Scientist: The target is a DUF3168 domain-containing protein from Brevundimonas: MASAAPSYALADDPRRSQGHPEGHRLMSDPALALQDAIEATLTAYAPLQAIGTAGKVVIHTMSAPNGAAFPYVVIGEDQVLDDSTECLDGSEVYSTVHCWARASDDPENSRRETKAMAAAIRQALKTITVPGFDVVLIEFDSARHLTAADGLTAHAVLTFRLLLDPV

The starting nanobody, numbered sequentially rather than by an antibody scheme, is: QGQLVESGGGLVQPGGSLRLSCADAGDLFDSYAVAWYRQAPGKERELVARIFPSGKTKYADFVKGRFTISRDNAKSTLYLQMNSLKPEDTAMYYCARPDVGRVSEKYWGQGTRVTVSA

Folding the sequences together gives this model.
Amino acid sequence: MASAAPSYALADDPRRSQGHPEGHRLMSDPALALQDAIEATLTAYAPLQAIGTAGKVVIHTMSAPNGAAFPYVVIGEDQVLDDSTECLDGSEVYSTVHCWARASDDPENSRRETKAMAAAIRQALKTITVPGFDVVLIEFDSARHLTAADGLTAHAVLTFRLLLDPV
Amino acid sequence: QGQLVESGGGLVQPGGSLRLSCADAGDLFDSYAVAWYRQAPGKERELVARIFPSGKTKYADFVKGRFTISRDNAKSTLYLQMNSLKPEDTAMYYCARPDVGRVSEKYWGQGTRVTVSA
């Protein structure tokens, strides 16, 4: 049996953590700020954490380590689009959040678990705050619900669209 | 493309109060920052107040302390409670929901008139 844990292929590239050179002195990197804010928000959101084994759902920001305990979340790759005009400087970001669950030997329970996690994540992010930015828009774009080749592991991919204006 | 409908305007004496409402017939009201603007005759439209999905608020300097913006996401409705009204608050009041996707388009209502006169 191969879990295929393909979520490991979704890790962000190494440049996300450093941002850009001094030219960005007036504002933080929106993708990094958003990743940190999502991690903090989901880690603190009790309805999500209550779904986890022993009350814990670990939030990974690049990839999950081999053997990560189910259920867990991976904050996936962001796509930052510059939404500035000649007089305005805002960022449009699409962010993905991945839920992974393997609950017992019944695959229906695994899918129920990722659906519950997805609902909790959608609620948690509705009022997200991102340090250094005003969240002008936070929209749930889509969800895909998948079952891994082992027939037991569930995988949900949530996509969110945000508009972030520097404060 | 949501549709925004303002109400609650009227004639009031200085020092009076009004509560403006803005109903959003579109979907996803709780996803957007929403704002009140006003325009007096012969003047440019100006921001009065904005409320973000987080509940954070911002006010123009001229209204701080007298007006309160709020939203009821269950009813898809934006409010502006206006207290201690002054004649200079006389204007057409609009609610706005910016569409910040690919373009800087904004959705505006038809407006509701507020007249403050002795």

Colleague: Every structure and every effect on binding here is a computed prediction, not a measurement.

Scientist: The first mutant combines D30K, S31M, F52I and P53D. How do you rate it?

Colleague: Most likely harmful, by the prediction, so the start remains the current lead. There, binder D30 forms a salt bridge with target K126, and S31 hydrogen-bonds to the target's I138 backbone. Binder F52 and P53 both rest against target V136. The mutant has no reliable bound structure. Lysine facing lysine, or aspartate against a hydrophobic surface, could be costly, but no single substitution can be blamed.

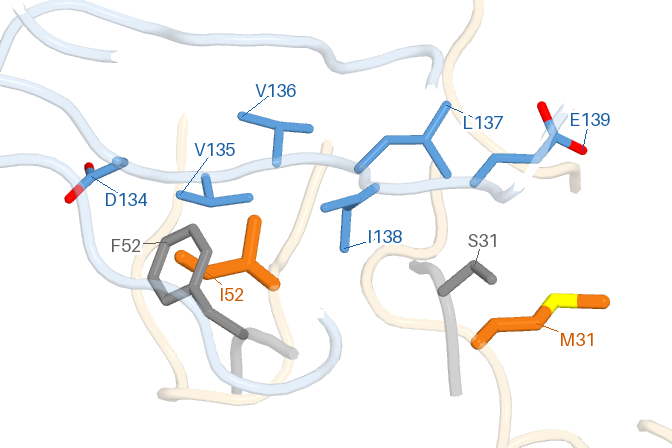
F52I and S31M beside target residues D134 to E139, with old side chains gray, new ones orange and target residues blue. Each close-up shows one of several predicted models, with close polar atoms joined by dashes; the discussion ignores those that don't recur across predictions.

Scientist: Is R102M, in CDR3, harmful or helpful?

Colleague: Very harmful, the prediction suggests, and it is dropped. Binder R102 only grazes target R161, yet with methionine the nanobody cannot be placed with confidence. That faint contact doesn't explain so large a loss.

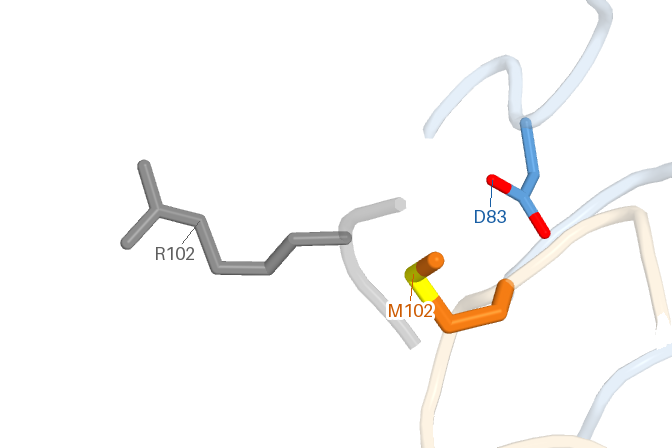
R102M laid onto the earlier design's pose, with target D83.

Scientist: Give me a verdict on L28K: tighter, looser or the same?

Colleague: Much tighter, as modelled, and it becomes the current lead. Leucine at this CDR1 position lies against target E139. Lysine keeps that packing and adds a salt bridge. It probably suits the spot because its hydrocarbon stem can do leucine's job while its positive tip pairs with the glutamate.

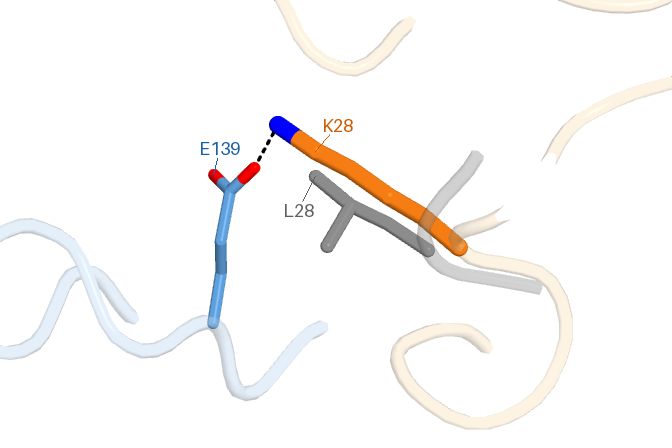
L28K beside target E139.

Scientist: How does F52L change affinity for the target?

Colleague: It probably leaves the predicted affinity about unchanged, so the current lead stays. In CDR2, phenylalanine contacts target D134 and V136, while leucine keeps only D134. The binder shifts, and its R50 replaces its K58 in a salt bridge to target D134. That trade may be roughly even.

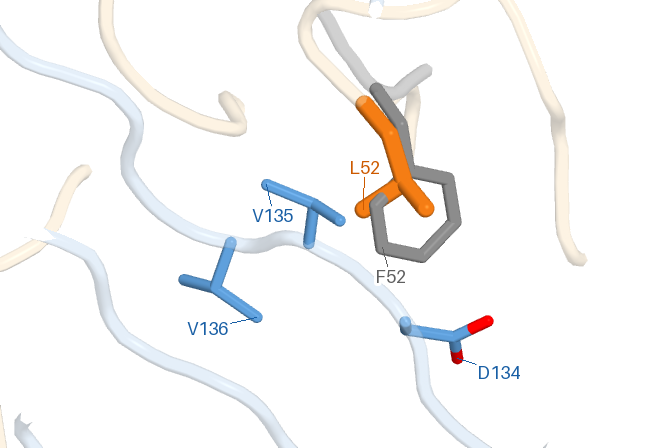
F52L with target D134, V135 and V136.

Scientist: Up, down or flat: binding after F52L, V100L, G101R and R102Q together?

Colleague: Up, in the prediction, and all four join K28 in the current lead. Here L52 contacts both target D134 and V136. In CDR3, position 100 loses its backbone hydrogen bond to target R161. Positions 101 and 102 stop brushing that arginine: R101 now skims target C87 and L88, and Q102 skims target E86. The binder shifts, its R50 again takes over from K58, and its P98 leaves target V136. These contacts don't clearly explain the gain. Since F52L alone is neutral, the CDR3 substitutions probably contribute, but they can't be separated.

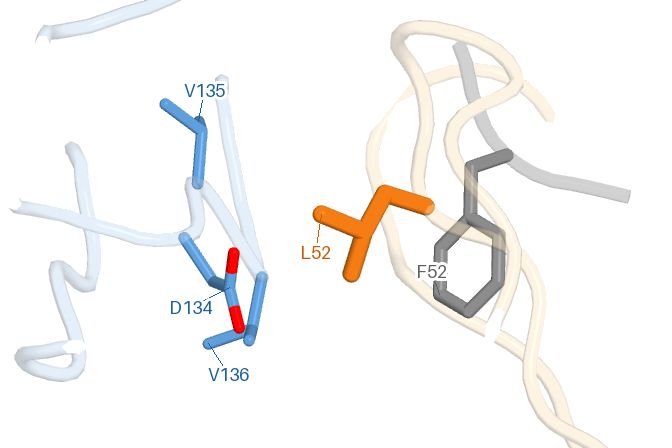
F52L in the combined mutant, with target D134, V135 and V136.

Scientist: Do K28N, P53I, D99H and Q102R strengthen the binder's hold?

Colleague: No, predicted binding gets far weaker, and none is kept. N28 loses target E139, and I53 gives up proline's packing against target V136 and I138, merely grazing V135. H99 trades contact with target L163 for a backbone hydrogen bond to target R161, and R102 bonds to the target's F140 backbone. As the binder shifts, its D30 also loses the bridge to target K126. The losses seem to outweigh the new contacts, though the blame can't be divided.

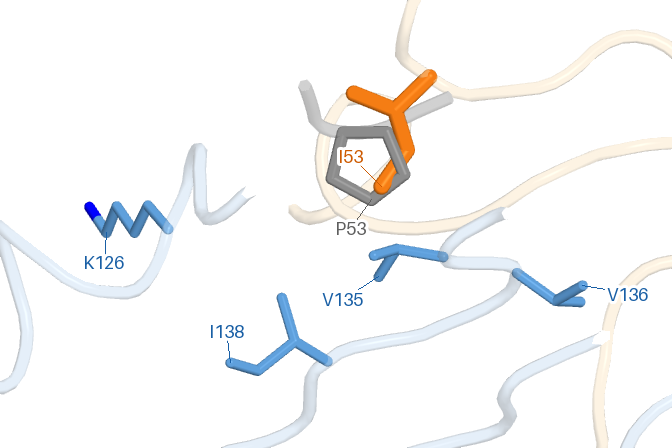
P53I in the combined mutant, with target K126, V135, V136 and I138.

Scientist: How would you rate D30E, S31N, A33V and S54T as a set?

Colleague: Most likely very harmful to computed binding, so the current lead stands. In it, binder S31 and A33 pair backbone to backbone with target I138 and V136, along a strand. D30 bridges to target K126, and S54 skirts the target's T127 to T129 loop. Each substitution adds only a little bulk, yet no dependable complex emerges. Perhaps such close pairing leaves little spare room, but this mutant can't show where.

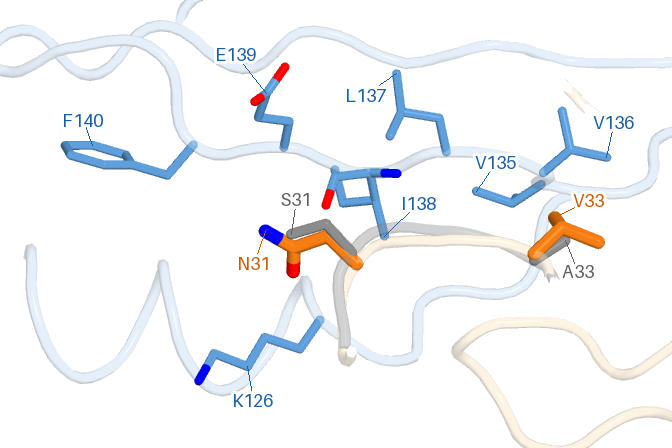
S31N and A33V laid onto the earlier design's pose, with target K126 and V135 to F140.

Scientist: Is Y32L harmful or helpful?

Colleague: Apparently harmful, as predicted binding falls, so tyrosine stays. In the current lead, this CDR1 residue lightly touches target V136 and L137. Leucine settles against L137, and the binder moves, adding a salt bridge from R50 to target D165 and packing between V103 and target L163. Those apparent gains leave the decline unexplained.

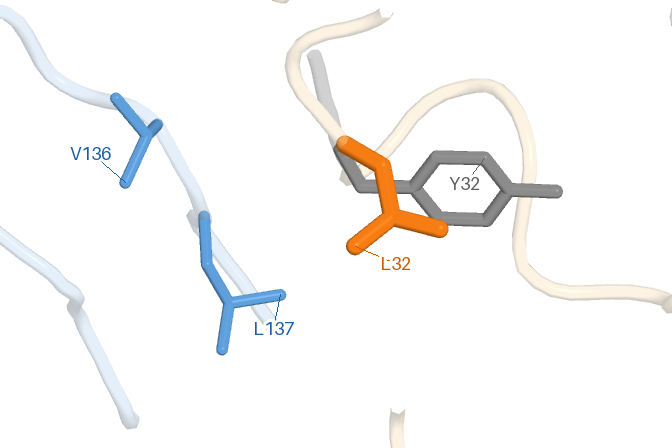
Y32L beside target V136 and L137.

Scientist: What's the verdict on S31M, R50K, K56L and D99F: tighter, looser or the same?

Colleague: Far looser, by the prediction, and the set is dropped. M31 keeps the backbone pairing with target I138 but loses serine's additional hydrogen bond, having no hydroxyl. K50 preserves a salt bridge to target D134, whereas uncharged L56 loses one. Position 99 moves from target L163 to V136 and D165. In the shifted complex, binder K58 picks up target D134, but D30 loses its bridge to target K126. The lost polar contacts are a plausible shared cause.

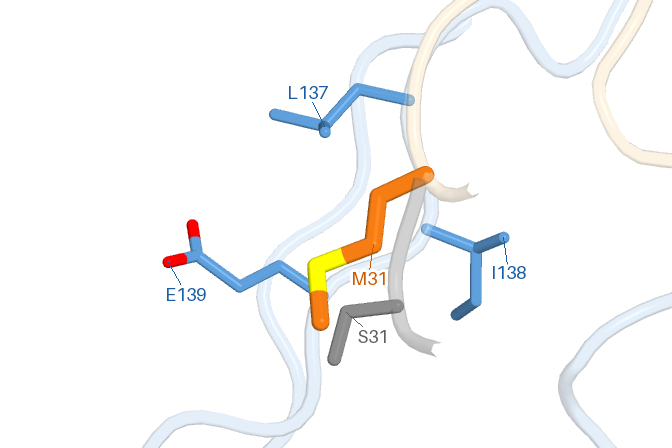
S31M with target L137, I138 and E139.

Scientist: How does P53I alone change affinity?

Colleague: It is expected to lower it sharply, so proline stays. Proline sits against target V136 and I138, while isoleucine meets L137 instead and the binder shifts. Some contacts form elsewhere, but CDR1 suffers: D30 loses its bridge to target K126, and S31 loses its extra hydrogen bond to target I138 and its contact with E139. A CDR2 substitution thus seems to unsettle the neighbouring loop.

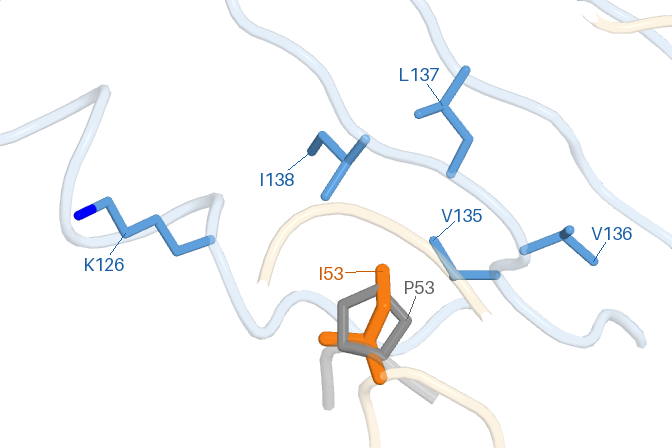
P53I with target K126 and V135 to I138.

Scientist: And after P53A, is binding up, down or flat?

Colleague: Far down, as computed, and the current lead is unchanged. Alanine leaves target V136 and I138 and only brushes K126 and T127. The binder moves, its R50 gaining target D165 while its S31 loses target E139. With both a larger and a smaller side chain faring badly, I infer that proline's shape or backbone rigidity matters.

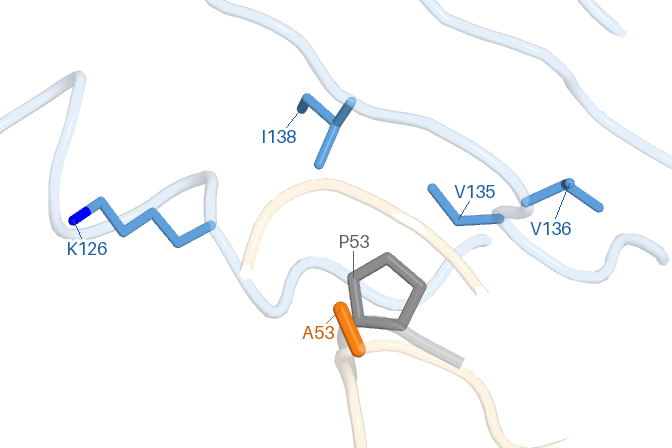
P53A with target K126, V135, V136 and I138.

Scientist: Does A33V by itself strengthen the hold on the target?

Colleague: No, modelled binding gets much weaker, and alanine stays. A33 both pairs with the backbone of target V136 and nestles against that residue. With valine, there is no trustworthy bound arrangement. A branch so close to the backbone may obstruct the pairing.

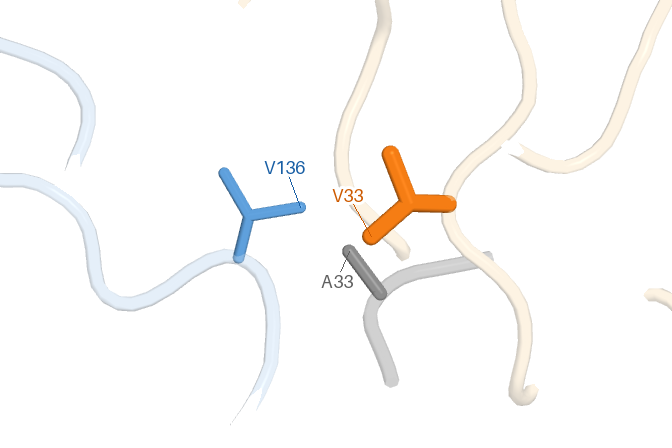
A33V beside target V136.

Scientist: Then how do you rate A33E?

Colleague: Most likely harmful too, though the predicted loss is smaller, and it isn't kept. Glutamate preserves both the backbone bond and the packing with target V136, while binder K58 replaces R50 at target D134. Size alone can't explain this position, since glutamate is larger than valine. Its unbranched base may fit better, while its charge may be unwelcome near target D134.

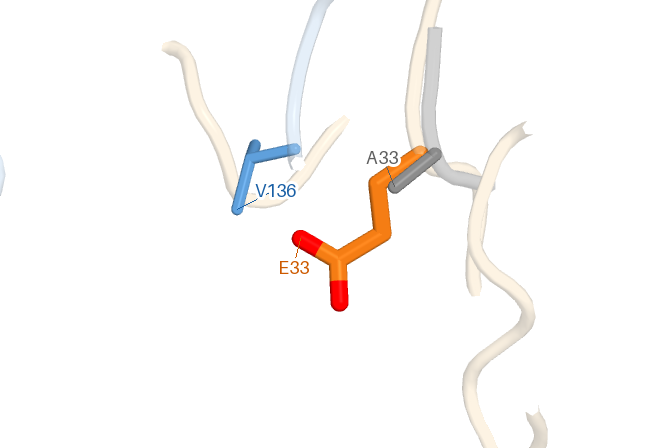
A33E beside target V136.

Scientist: Is S104H harmful or helpful?

Colleague: Helpful, the prediction suggests, and it enters the current lead. Serine at this CDR3 position has no lasting contact, whereas the larger histidine reaches G90 in a target loop. The binder shifts: Y32 meets target L137, R50 bridges to target D165, and the L100 backbone bonds to target R161, while P53 leaves target V136. The same three gains accompany P53I, so they aren't sufficient. A ring lying against glycine's exposed backbone may be what helps.

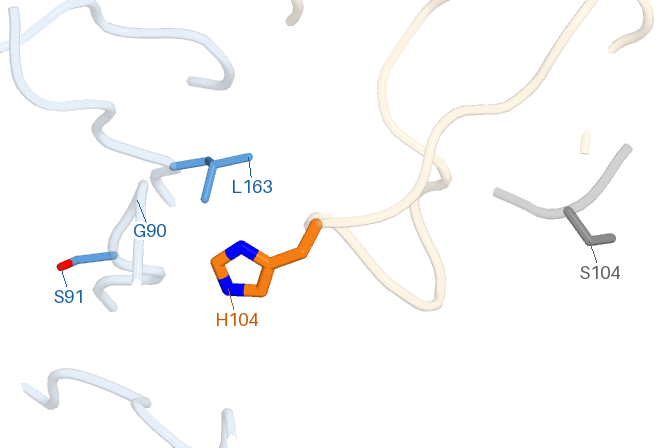
S104H with target G90, S91 and L163, the old binder laid onto the new pose.

Scientist: Your verdict on K28N alone: tighter, looser or the same?

Colleague: Much looser, as modelled, so lysine stays. Asparagine hydrogen-bonds to target E139 but loses both the salt bridge and the packing. Binder P53 regains target V136, evidently without compensating. Taken with the leucine comparison, this suggests that position 28 benefits from reach and positive charge together.

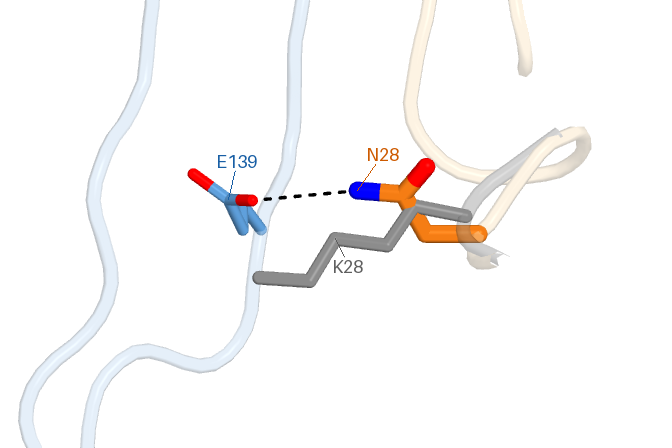
K28N beside target E139.

Scientist: How does S54P change affinity?

Colleague: It probably lowers it greatly, going by the prediction, and it is dropped. Binder S54 makes only glancing contact with target T127, I128 and T129, yet the mutant has no convincing placement. Proline restricts the backbone and removes its amide hydrogen, which might distort CDR2, but the contacts don't establish that.

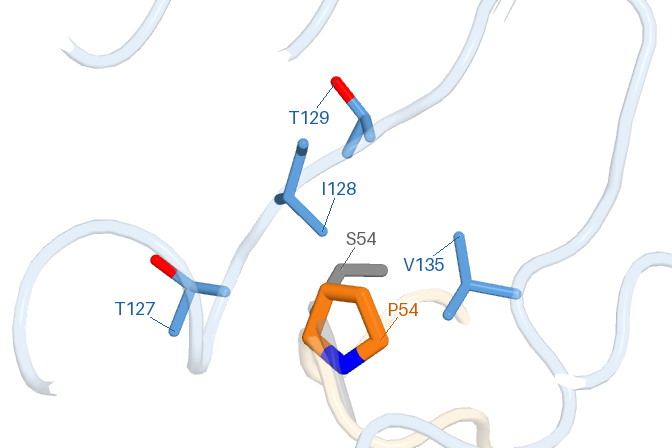
S54P with target T127, I128, T129 and V135.

Scientist: Does Y32I strengthen the binder's grip?

Colleague: No, computed binding gets far weaker, and the current lead stands. Isoleucine contacts target L137 as tyrosine does, and binder S54 gains target T127, but D30 loses its salt bridge to target K126. Leucine also reaches target L137 and fares worse than tyrosine, so hydrophobic contact seems insufficient. The aromatic side chain may help position CDR1.

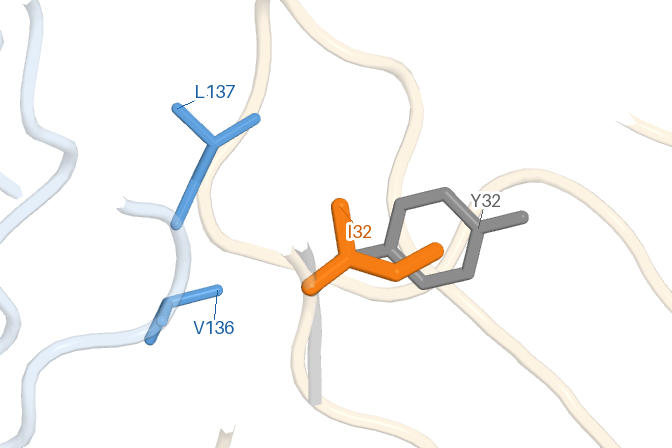
Y32I with target V136 and L137, the old binder laid onto the new pose.

Scientist: Which design comes out best overall?

Colleague: The one carrying L28K, F52L, V100L, G101R, R102Q and S104H. It is predicted to bind far better than the start, with a confidently modelled interface. Its sequence is: QGQLVESGGGLVQPGGSLRLSCADAGDKFDSYAVAWYRQAPGKERELVARILPSGKTKYADFVKGRFTISRDNAKSTLYLQMNSLKPEDTAMYYCARPDLRQVHEKYWGQGTRVTVSA

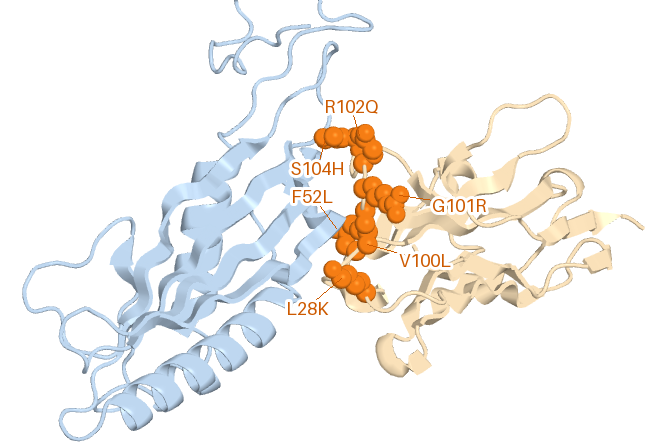
The final complex, with the target pale blue, the binder pale orange and side chains that differ from the start as orange spheres.

Scientist: So what does this target want from a binder?

Colleague: The predictions favor a CDR1 that pairs with the target's strand at V136 and I138, using small residues, serine at binder position 31 and alanine at 33, with tyrosine between them against target L137. Complementary charges surround that pairing: binder K28 with target E139, binder D30 with target K126, and binder R50 and K56 with target D134, with R50 also reaching target D165. Of these, K28 has the most direct support.

In CDR2, they favor proline at 53 against target I138, and accept leucine or phenylalanine at 52. In CDR3, they favor histidine at 104 against target G90, alongside V103 against target E92 and L163, and a backbone bond from L100 to target R161.

They argue against leucine or asparagine at binder position 28, aliphatic replacements at 32, valine or glutamate at 33, isoleucine or alanine at 53, proline at 54 and methionine at 102. Above all, they disfavor shifts that gain contacts elsewhere while breaking CDR1's salt bridges.